User: The target is a GON domain-containing protein, and the site mixes acidic side chains, exposed loop backbone and hydrophobic patches. How does a minibinder compensate those polar groups for the water they lose while also covering the greasy ones?

Target: MKEILARCGYRCDLCPGYLGTIKSSEDRQRCSDGWFAYIGVRYLPEEIGCRGCLDEEEPADLNCPVRPCVKEKGVDNCAYCKDFACDKLKTRMNFFEDRLGDLTKVPKEDYHLFIEPYISKKRLLKIRSSIEQGTE

Starting binder: QEAEELHREELRKYGGTARLYIKRAYRLVMSRGGTEEAAREVKEVIAQRILMAGNYEAYRQFKEFERRLARVLRRSQ

This is the structural model for those sequences.
């Protein structure tokens, strides 16, 4: 599947709640349970099936402060913002480290499903490094 | 029908995040049969989600909608 980079650096193509990754009701139930276990938020299985951050329809997280901010500023994602690492983004970038501590202790399958899609800091910093080098 | 009228009225009253939650909740309730029990179940899940996000204005507006929806569904069932 092609990489889909969200405005805050999440990977929609890796997300278990993304419509493109869901194949069954068991996938929706697994996503519901994993989001509850690792994020602390319950979504009902029948509402799981996000079209992605870049789509015109609203994504799963209706309270995301980053998506409307990035859209208003007219940049592709937070890596291109002059206010990079603002409080809105910082909370999302540091969420799992602050909550779970050592992420290497998370079982591999759970990490790939419920953590890795939402680990954005390195992705965004890599993009910013390319911009600073003037590769354009 | 009465639930649909309430839904339409409430969507005109609310903007922003509350409006989006109300739309989602209504569709979930109706997909679960449009009963008072379905409304209670959907309300608990979505209200907690709003509260976890710290959006107290949307939380208050959503709770008011769900209270009114439950009343309408009780009358219809």
């Amino acid at each position: 599947m092609k990489e889909i980079l969200a405005r805050c650096g999440y990977r929609c193509d890796l997300c278990p709640g993304y419509l493109g990754t869901i194949k069954s009701s068991e996938d929706r139930q697994r996503c519901s349970d994993g989001w509850f276990a690792y994020i602390g938020v319950r979504y009902l299985p029948e509402e799981i099936g996000c079209r992605g951050c870049l789509d015109e329809e609203e994504p799963a997280d209706l309270n995301c402060p980053v998506r409307p901010c990035v859209k208003e500023k007219g940049v592709d994602n937070c890596a291109y913002c002059k206010d990079f690492a603002c409080d809105k983004l910082k909370t999302r970038m540091n969420f799992f480290e602050d909550r779970l501590g050592d992420l290497t202790k998370v079982p591999k399958e759970d990490y790939h499903l419920f953590i890795e899609p939402y680990i954005s800091k390195k992705r965004l910093l890599k993009i910013r490094s390319s911009i600073e080098q003037g590769t354009e | 029908q009465e639930a649909e009228e309430l839904h339409r009225e409430e969507l005109r009253k609310y903007g922003g995040t509350a409006r989006l939650y109300i739309k989602r909740a209504y569709r979930l309730v109706m997909s679960r049969g449009g009963t008072e029990e379905a409304a209670r179940e959907v309300k608990e899940v979505i209200a907690q989600r709003i509260l976890m996000a710290g959006n107290y204005e949307a939380y208050r507006q959503f709770k008011e909608f769900e209270r009114r929806l439950a009343r309408v569904l009780r009358r219809s069932q």

Advisor: We can compare each candidate with the working design, the best binder so far. All structures and binding effects here are computed predictions, not measurements.

User: Binder L28, in helix 2, rests against target E47. Does L28→V weaken or strengthen the association?

Advisor: It strengthens the predicted association and enters the working design. Valine meets target E46 instead, while binder R27 gains a hydrogen bond to that residue's backbone and a salt bridge to target E58. Binder M52 loses target G40 and V41. The shorter side chain may let helix 2 settle closer.

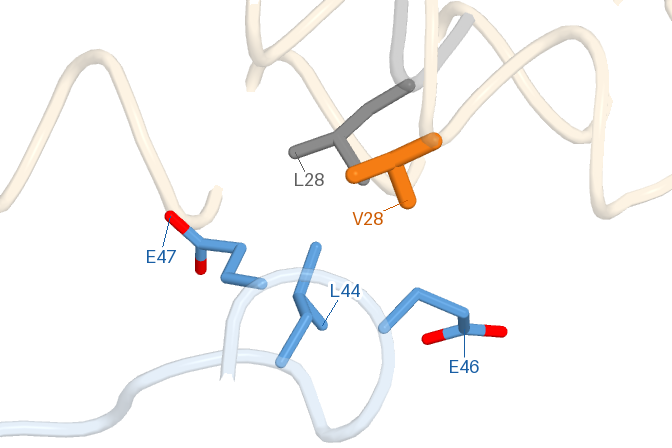
L28→V near target L44, E46 and E47, with the old side chain gray, the new orange and target residues blue. These views use one predicted model apiece and draw its polar contacts as dashes; some don't hold up in repeat predictions, and the text doesn't count them.

User: Binder R49, in helix 3, touches target V41 and Y43, hydrogen-bonds to the R42 backbone and pairs with E47. Would R49→I hold more firmly?

Advisor: No, far less firmly in the prediction, with no reliable bound arrangement. Isoleucine can supply neither the charge nor the hydrogen bond, which probably explains the loss.

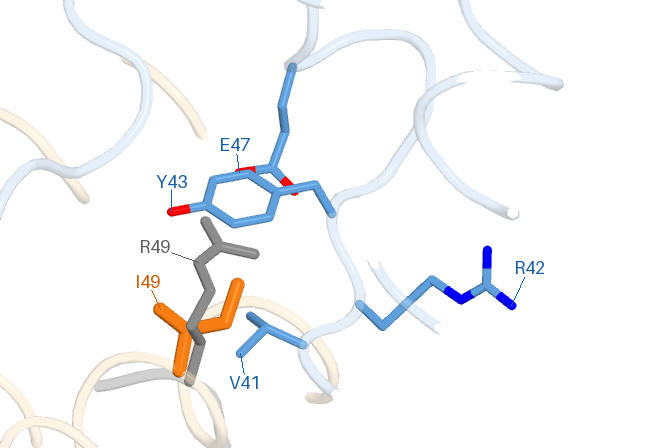
R49→I laid onto the earlier pose, near target V41, R42, Y43 and E47.

User: Binder R32, in helix 2, forms a salt bridge with target E46. Can R32→K out-bind the working design?

Advisor: No, it is predicted to tie, so arginine stays. Lysine keeps the bridge, suggesting that either flexible cation suits this glutamate.

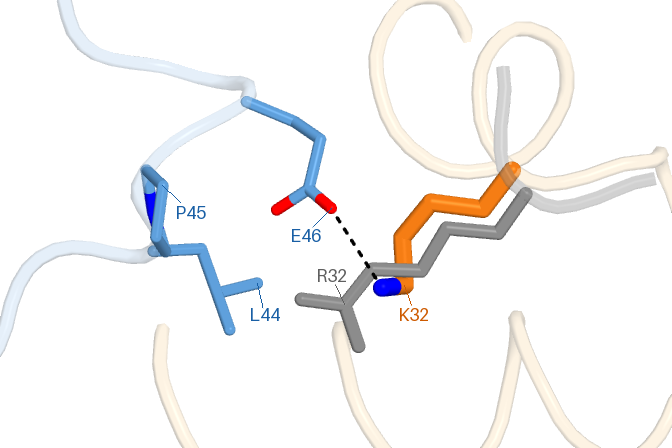
R32→K beside target L44, P45 and E46.

User: Is R32→H, at that same contact, deleterious to binding?

Advisor: Yes, deleterious as modelled. Histidine hydrogen-bonds to target E46, but the salt bridge disappears. Being shorter and mostly uncharged, it is probably a poorer partner for the carboxylate.

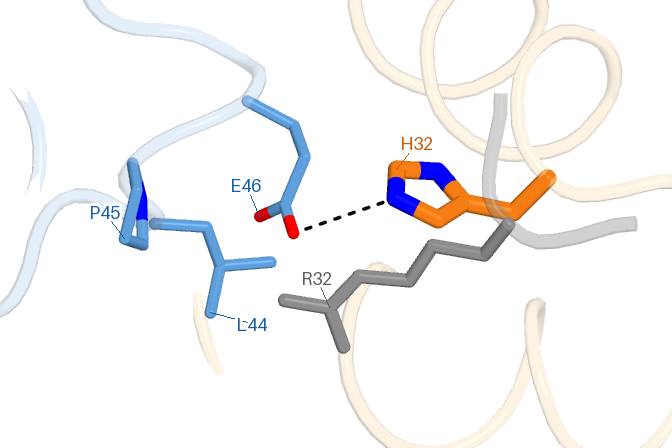
R32→H beside target L44, P45 and E46.

User: Binder L20, in helix 2, lies against target E57 and L62. Does L20→F weaken or strengthen the association?

Advisor: It greatly weakens the predicted association. Phenylalanine keeps target L62, but the binder shifts, and its R24 and R27 lose hydrogen bonds to the backbone of target A60 and E46, respectively. The ring seems too bulky here.

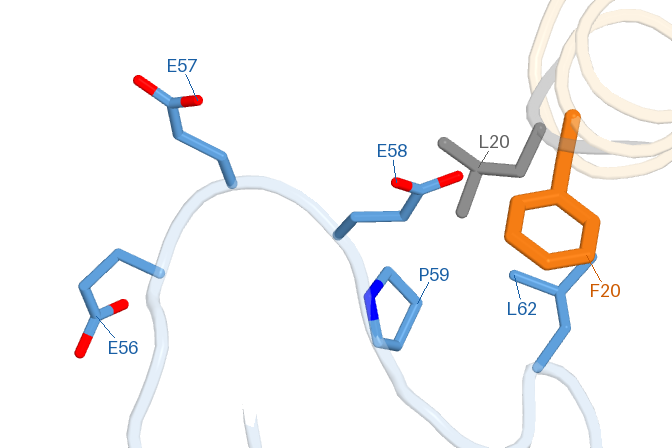
L20→F near target E57, E58, P59 and L62.

User: In helix 2, binder Y21 touches target L62 and hydrogen-bonds to N63. Binder R24 meets target L62, pairs with E47 and bonds to the P59 and A60 backbone. Binder R49 spans target V41 to Y43 and E47. Would Y21→H + R24→I + R49→P grip more firmly?

Advisor: No, the computed grip is far weaker, and no dependable pose emerges. Both arginines' polar groups are gone, and proline may disrupt helix 3, but each edit's share is unresolved.

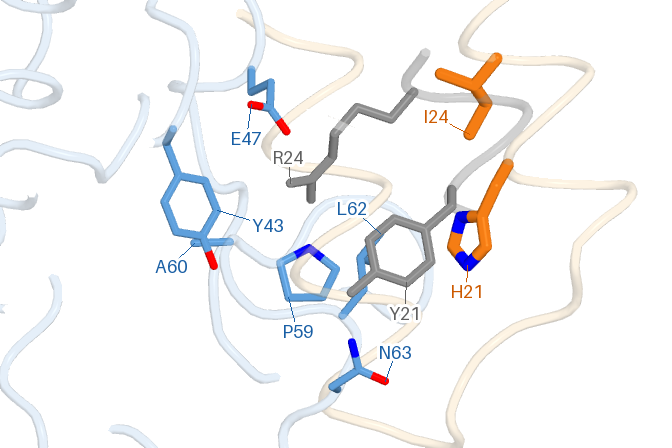
R24→I and Y21→H laid onto the earlier pose, near target E47, P59, A60, L62 and N63.

User: Can R32→F, replacing the binder's salt bridge partner for target E46, outdo the working design?

Advisor: No, predicted binding falls far short, and the placement is uncertain. Phenylalanine offers neither lysine's charge nor histidine's hydrogen bond, plausibly why it fares worse than both.

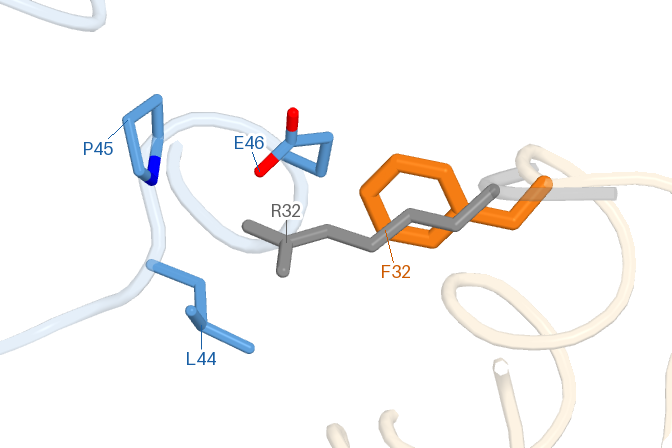
R32→F beside target L44, P45 and E46.

User: Binder V28 sits against target E46. Is V28→K deleterious?

Advisor: Yes, severely so in the prediction, which yields no trustworthy pose. Nearby glutamates might seem to invite lysine, but valine also beats leucine, so compactness may matter more than charge.

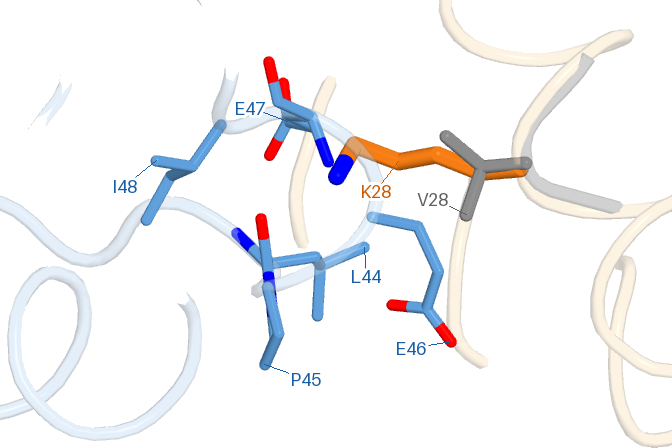
V28→K laid onto the earlier pose, near target L44 through I48.

User: Binder N55, in a loop, hydrogen-bonds to target N63. Does N55→D weaken or strengthen the association?

Advisor: It strengthens the modelled association and joins the working design. Aspartate keeps the bond and also nestles against target N63, although binder R27 loses its bond to the target E46 backbone. A carboxylate may accept the amide's hydrogen bond more effectively.

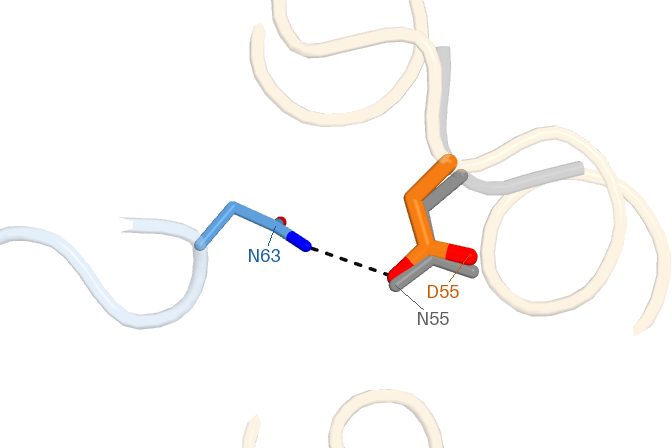
N55→D beside target N63.

User: Binder A53, in helix 3, also touches target N63. Would A53→G hold more firmly?

Advisor: No, less firmly, by prediction. Glycine only grazes target N63, and binder D55 loses its hold on that residue. Removing the methyl group probably costs packing and loosens the helix end.

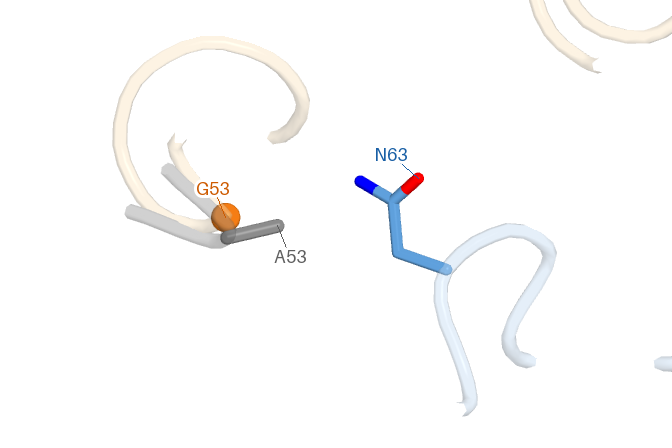
A53→G beside target N63.

User: Binder T17, in helix 2, brushes target L62 and N63; binder V45, in helix 3, contacts target R42 and L44; binder D55 bonds to target N63. Can T17→Y + V45→M + D55→L out-bind the working design?

Advisor: No, it is predicted to fall far short, with no clear docking position. Leucine cannot replace aspartate's hydrogen bond, and the larger side chains may crowd the interface, but no single edit can be blamed.

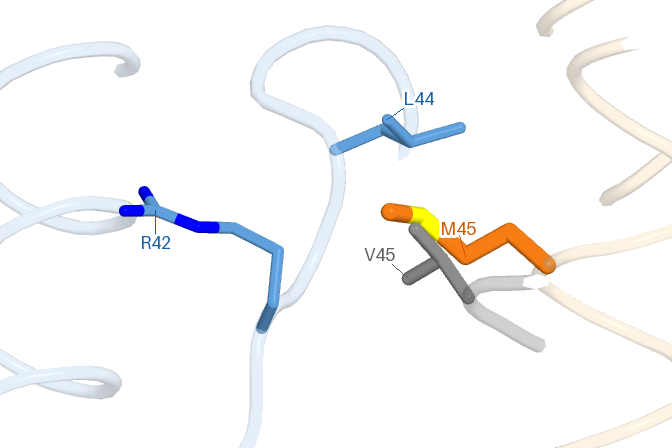
V45→M beside target R42 and L44.

User: Is R24→K + V45→E + D55→Q deleterious? It alters the binder's contacts with target E47 and the P59 loop, with R42 and L44, and with N63, respectively.

Advisor: Yes, strongly deleterious as computed, leaving the pose unresolved. Lysine lacks arginine's spread of hydrogen-bond donors, and glutamate puts charge beside target L44. Either could contribute, as could the longer glutamine.

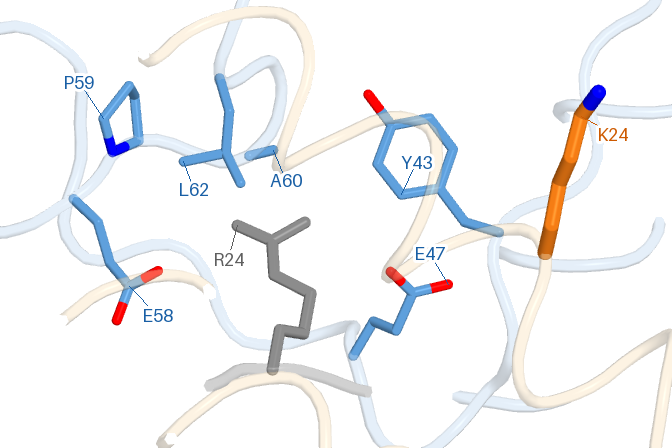
R24→K laid onto the earlier pose, near target E47, E58, P59, A60 and L62.

User: Binder S31, in helix 2, hardly reaches target E46. Does S31→L weaken or strengthen the association?

Advisor: Neither, in the prediction, so serine stays. Leucine leans on target E46, but that contact apparently adds little.

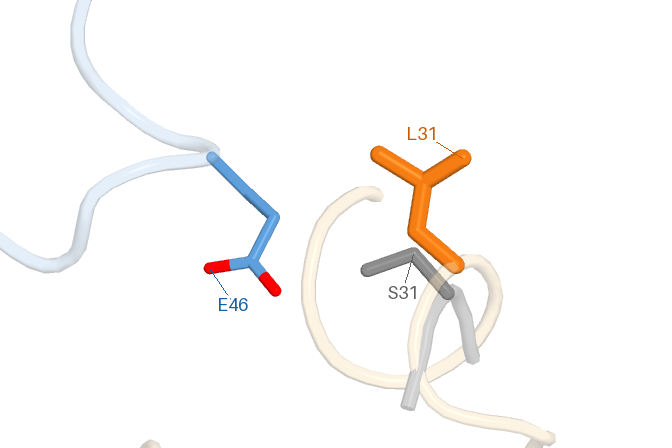
S31→L beside target E46.

User: Binder S31 skims target E46. In helix 3, binder K43 has no consistent target contact, and binder I46 touches target E47. Would S31→L + K43→F + I46→V hold more firmly?

Advisor: Yes, more firmly as modelled, and all three enter the working design. Leucine meets target E46, phenylalanine finds no steady target partner, and valine only grazes target E47. Binder R24 trades its bridge to target E47 for a bond to the E58 backbone, binder R27 regains the target E46 backbone, and binder L20 meets target E58. Since S31→L alone ties, the gain probably needs at least one helix 3 edit, perhaps through subtle repacking.

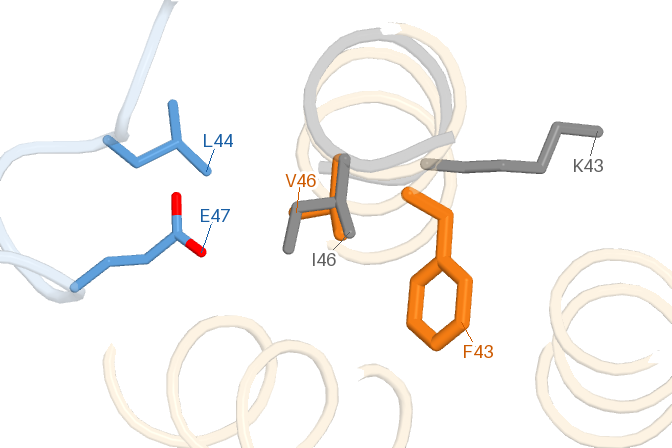
I46→V and K43→F, shown with target L44 and E47.

User: Binder Y21 covers target L62 and N63, hydrogen-bonding to the latter. Can Y21→A out-bind the working design?

Advisor: No, its expected binding falls short. Alanine scarcely reaches target L62 and loses N63, suggesting that tyrosine's broad ring and hydrogen bonding help secure this loop.

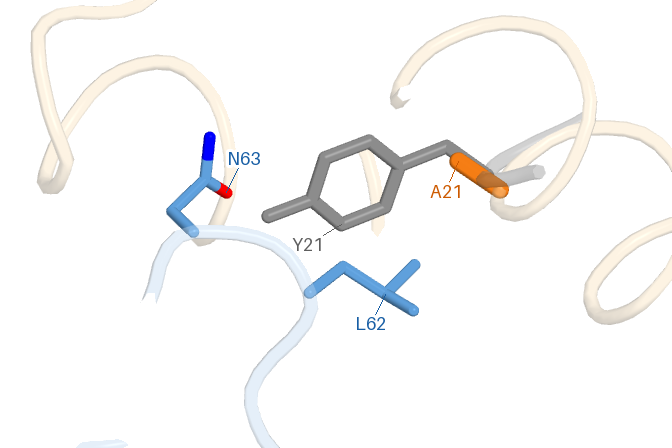
Y21→A beside target L62 and N63.

User: Binder V42, in helix 3, rests on target L44. Is V42→F deleterious?

Advisor: Yes, the predicted loss is large. Phenylalanine touches target L44 and E47, and contacts appear elsewhere, but binder V45 loses target R42 and L44, and binder R24 loses the target E58 backbone. The ring may wedge its neighbours away.

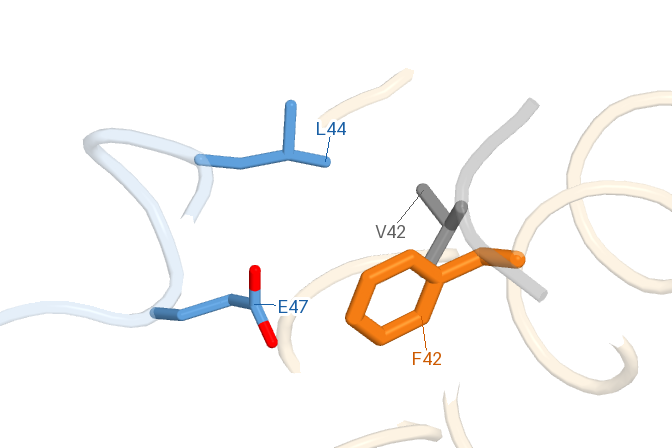
V42→F beside target L44 and E47.

User: Binder L31 leans on target E46. Does L31→Y weaken or strengthen the association?

Advisor: It is predicted to do neither, and leucine stays. Tyrosine keeps the contact, though binder R27 loses its bond to the target E46 backbone. With serine also tying leucine earlier, this position seems tolerant.

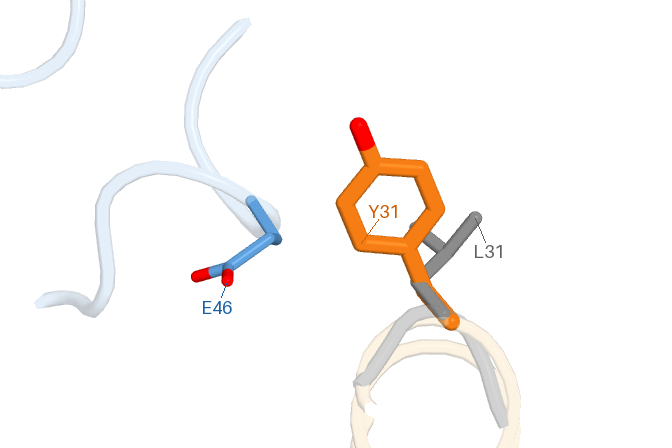
L31→Y beside target E46.

User: Binder L20 touches target E58 and L62, binder R24 bonds to the target backbone from E58 to A60, and binder R49 links target R42 and E47. Would L20→M + R24→Y + R49→L hold more firmly?

Advisor: No, far less firmly by computation, with no credible pose. Given the R49→I result, losing that arginine might suffice, although these edits are not separated.

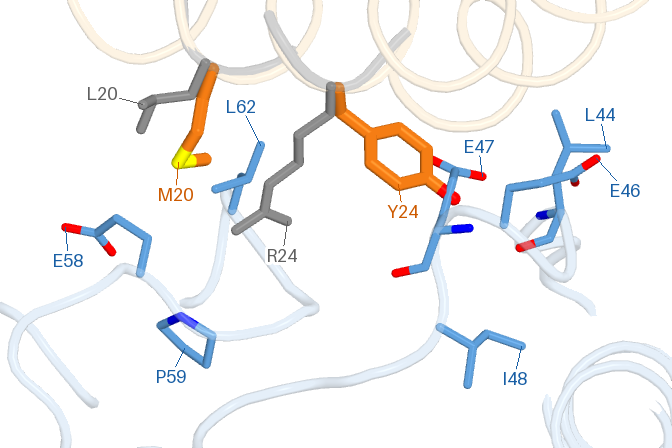
R24→Y and L20→M laid onto the earlier pose, near target E47, E58, P59 and L62.

User: Binder V46 makes only glancing contact with target E47. Can V46→L out-bind the working design?

Advisor: No, the prediction is a tie, so valine stays. Leucine reaches target L44 and E47, and binder R24 recovers its bridge to target E47. However, binder R24 and D55 lose hydrogen bonds to target E58 and N63, respectively, so the changes may cancel.

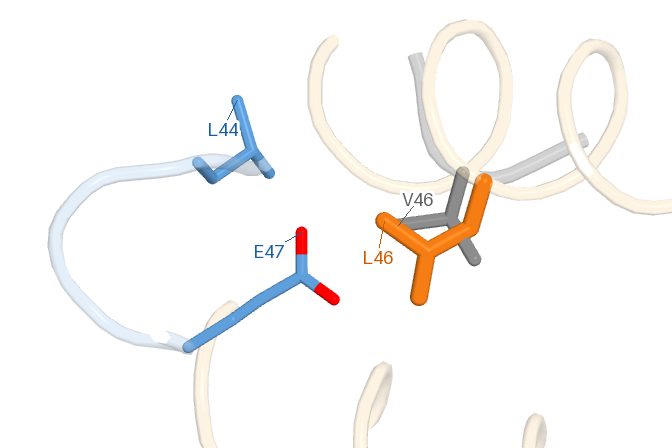
V46→L beside target L44 and E47.

User: Which design comes out best overall?

Advisor: The one carrying L28→V + S31→L + K43→F + I46→V + N55→D. It is predicted to bind far better than the start, with a confidently modelled interface.

Its sequence: QEAEELHREELRKYGGTARLYIKRAYRVVMLRGGTEEAAREVFEVVAQRILMAGDYEAYRQFKEFERRLARVLRRSQ

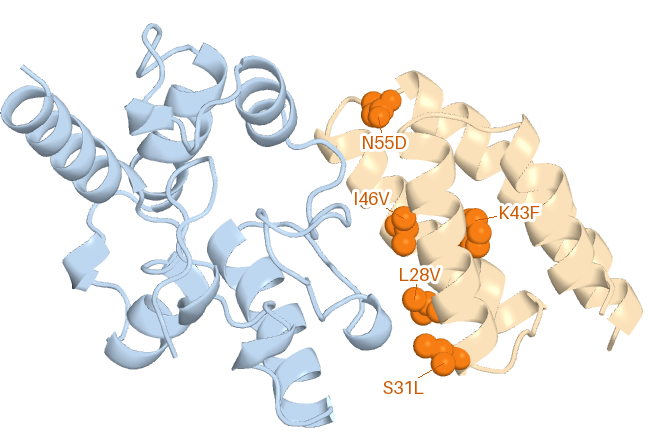
The final complex, with the target pale blue, the binder pale orange and side chains that differ from the start as orange spheres.

User: What does this target want from a binder?

Advisor: The predictions favor cations and hydrogen-bond donors facing its glutamates and exposed backbone. Binder R49 engages target E47 and the R42 backbone, while arginine or lysine at binder position 32 pairs with target E46. Binder R24 holds the target backbone from E58 to A60, though it is only ever edited alongside other residues. Around target L62 and N63, the favored binder residues are Y21 with its polar ring, A53 with its methyl group and D55 with its carboxylate.

For packing, they favor modest aliphatic side chains at binder L20, V28 and V42, with less direct evidence for V45. Binder positions 31 and 46 allow some variety, and F43 is supported only in combination with L31 and V46. On the binder, the predictions argue against phenylalanine at 20 or 42, lysine at 28, trimming Y21 or A53, and removing the positive charge at 32 or 49.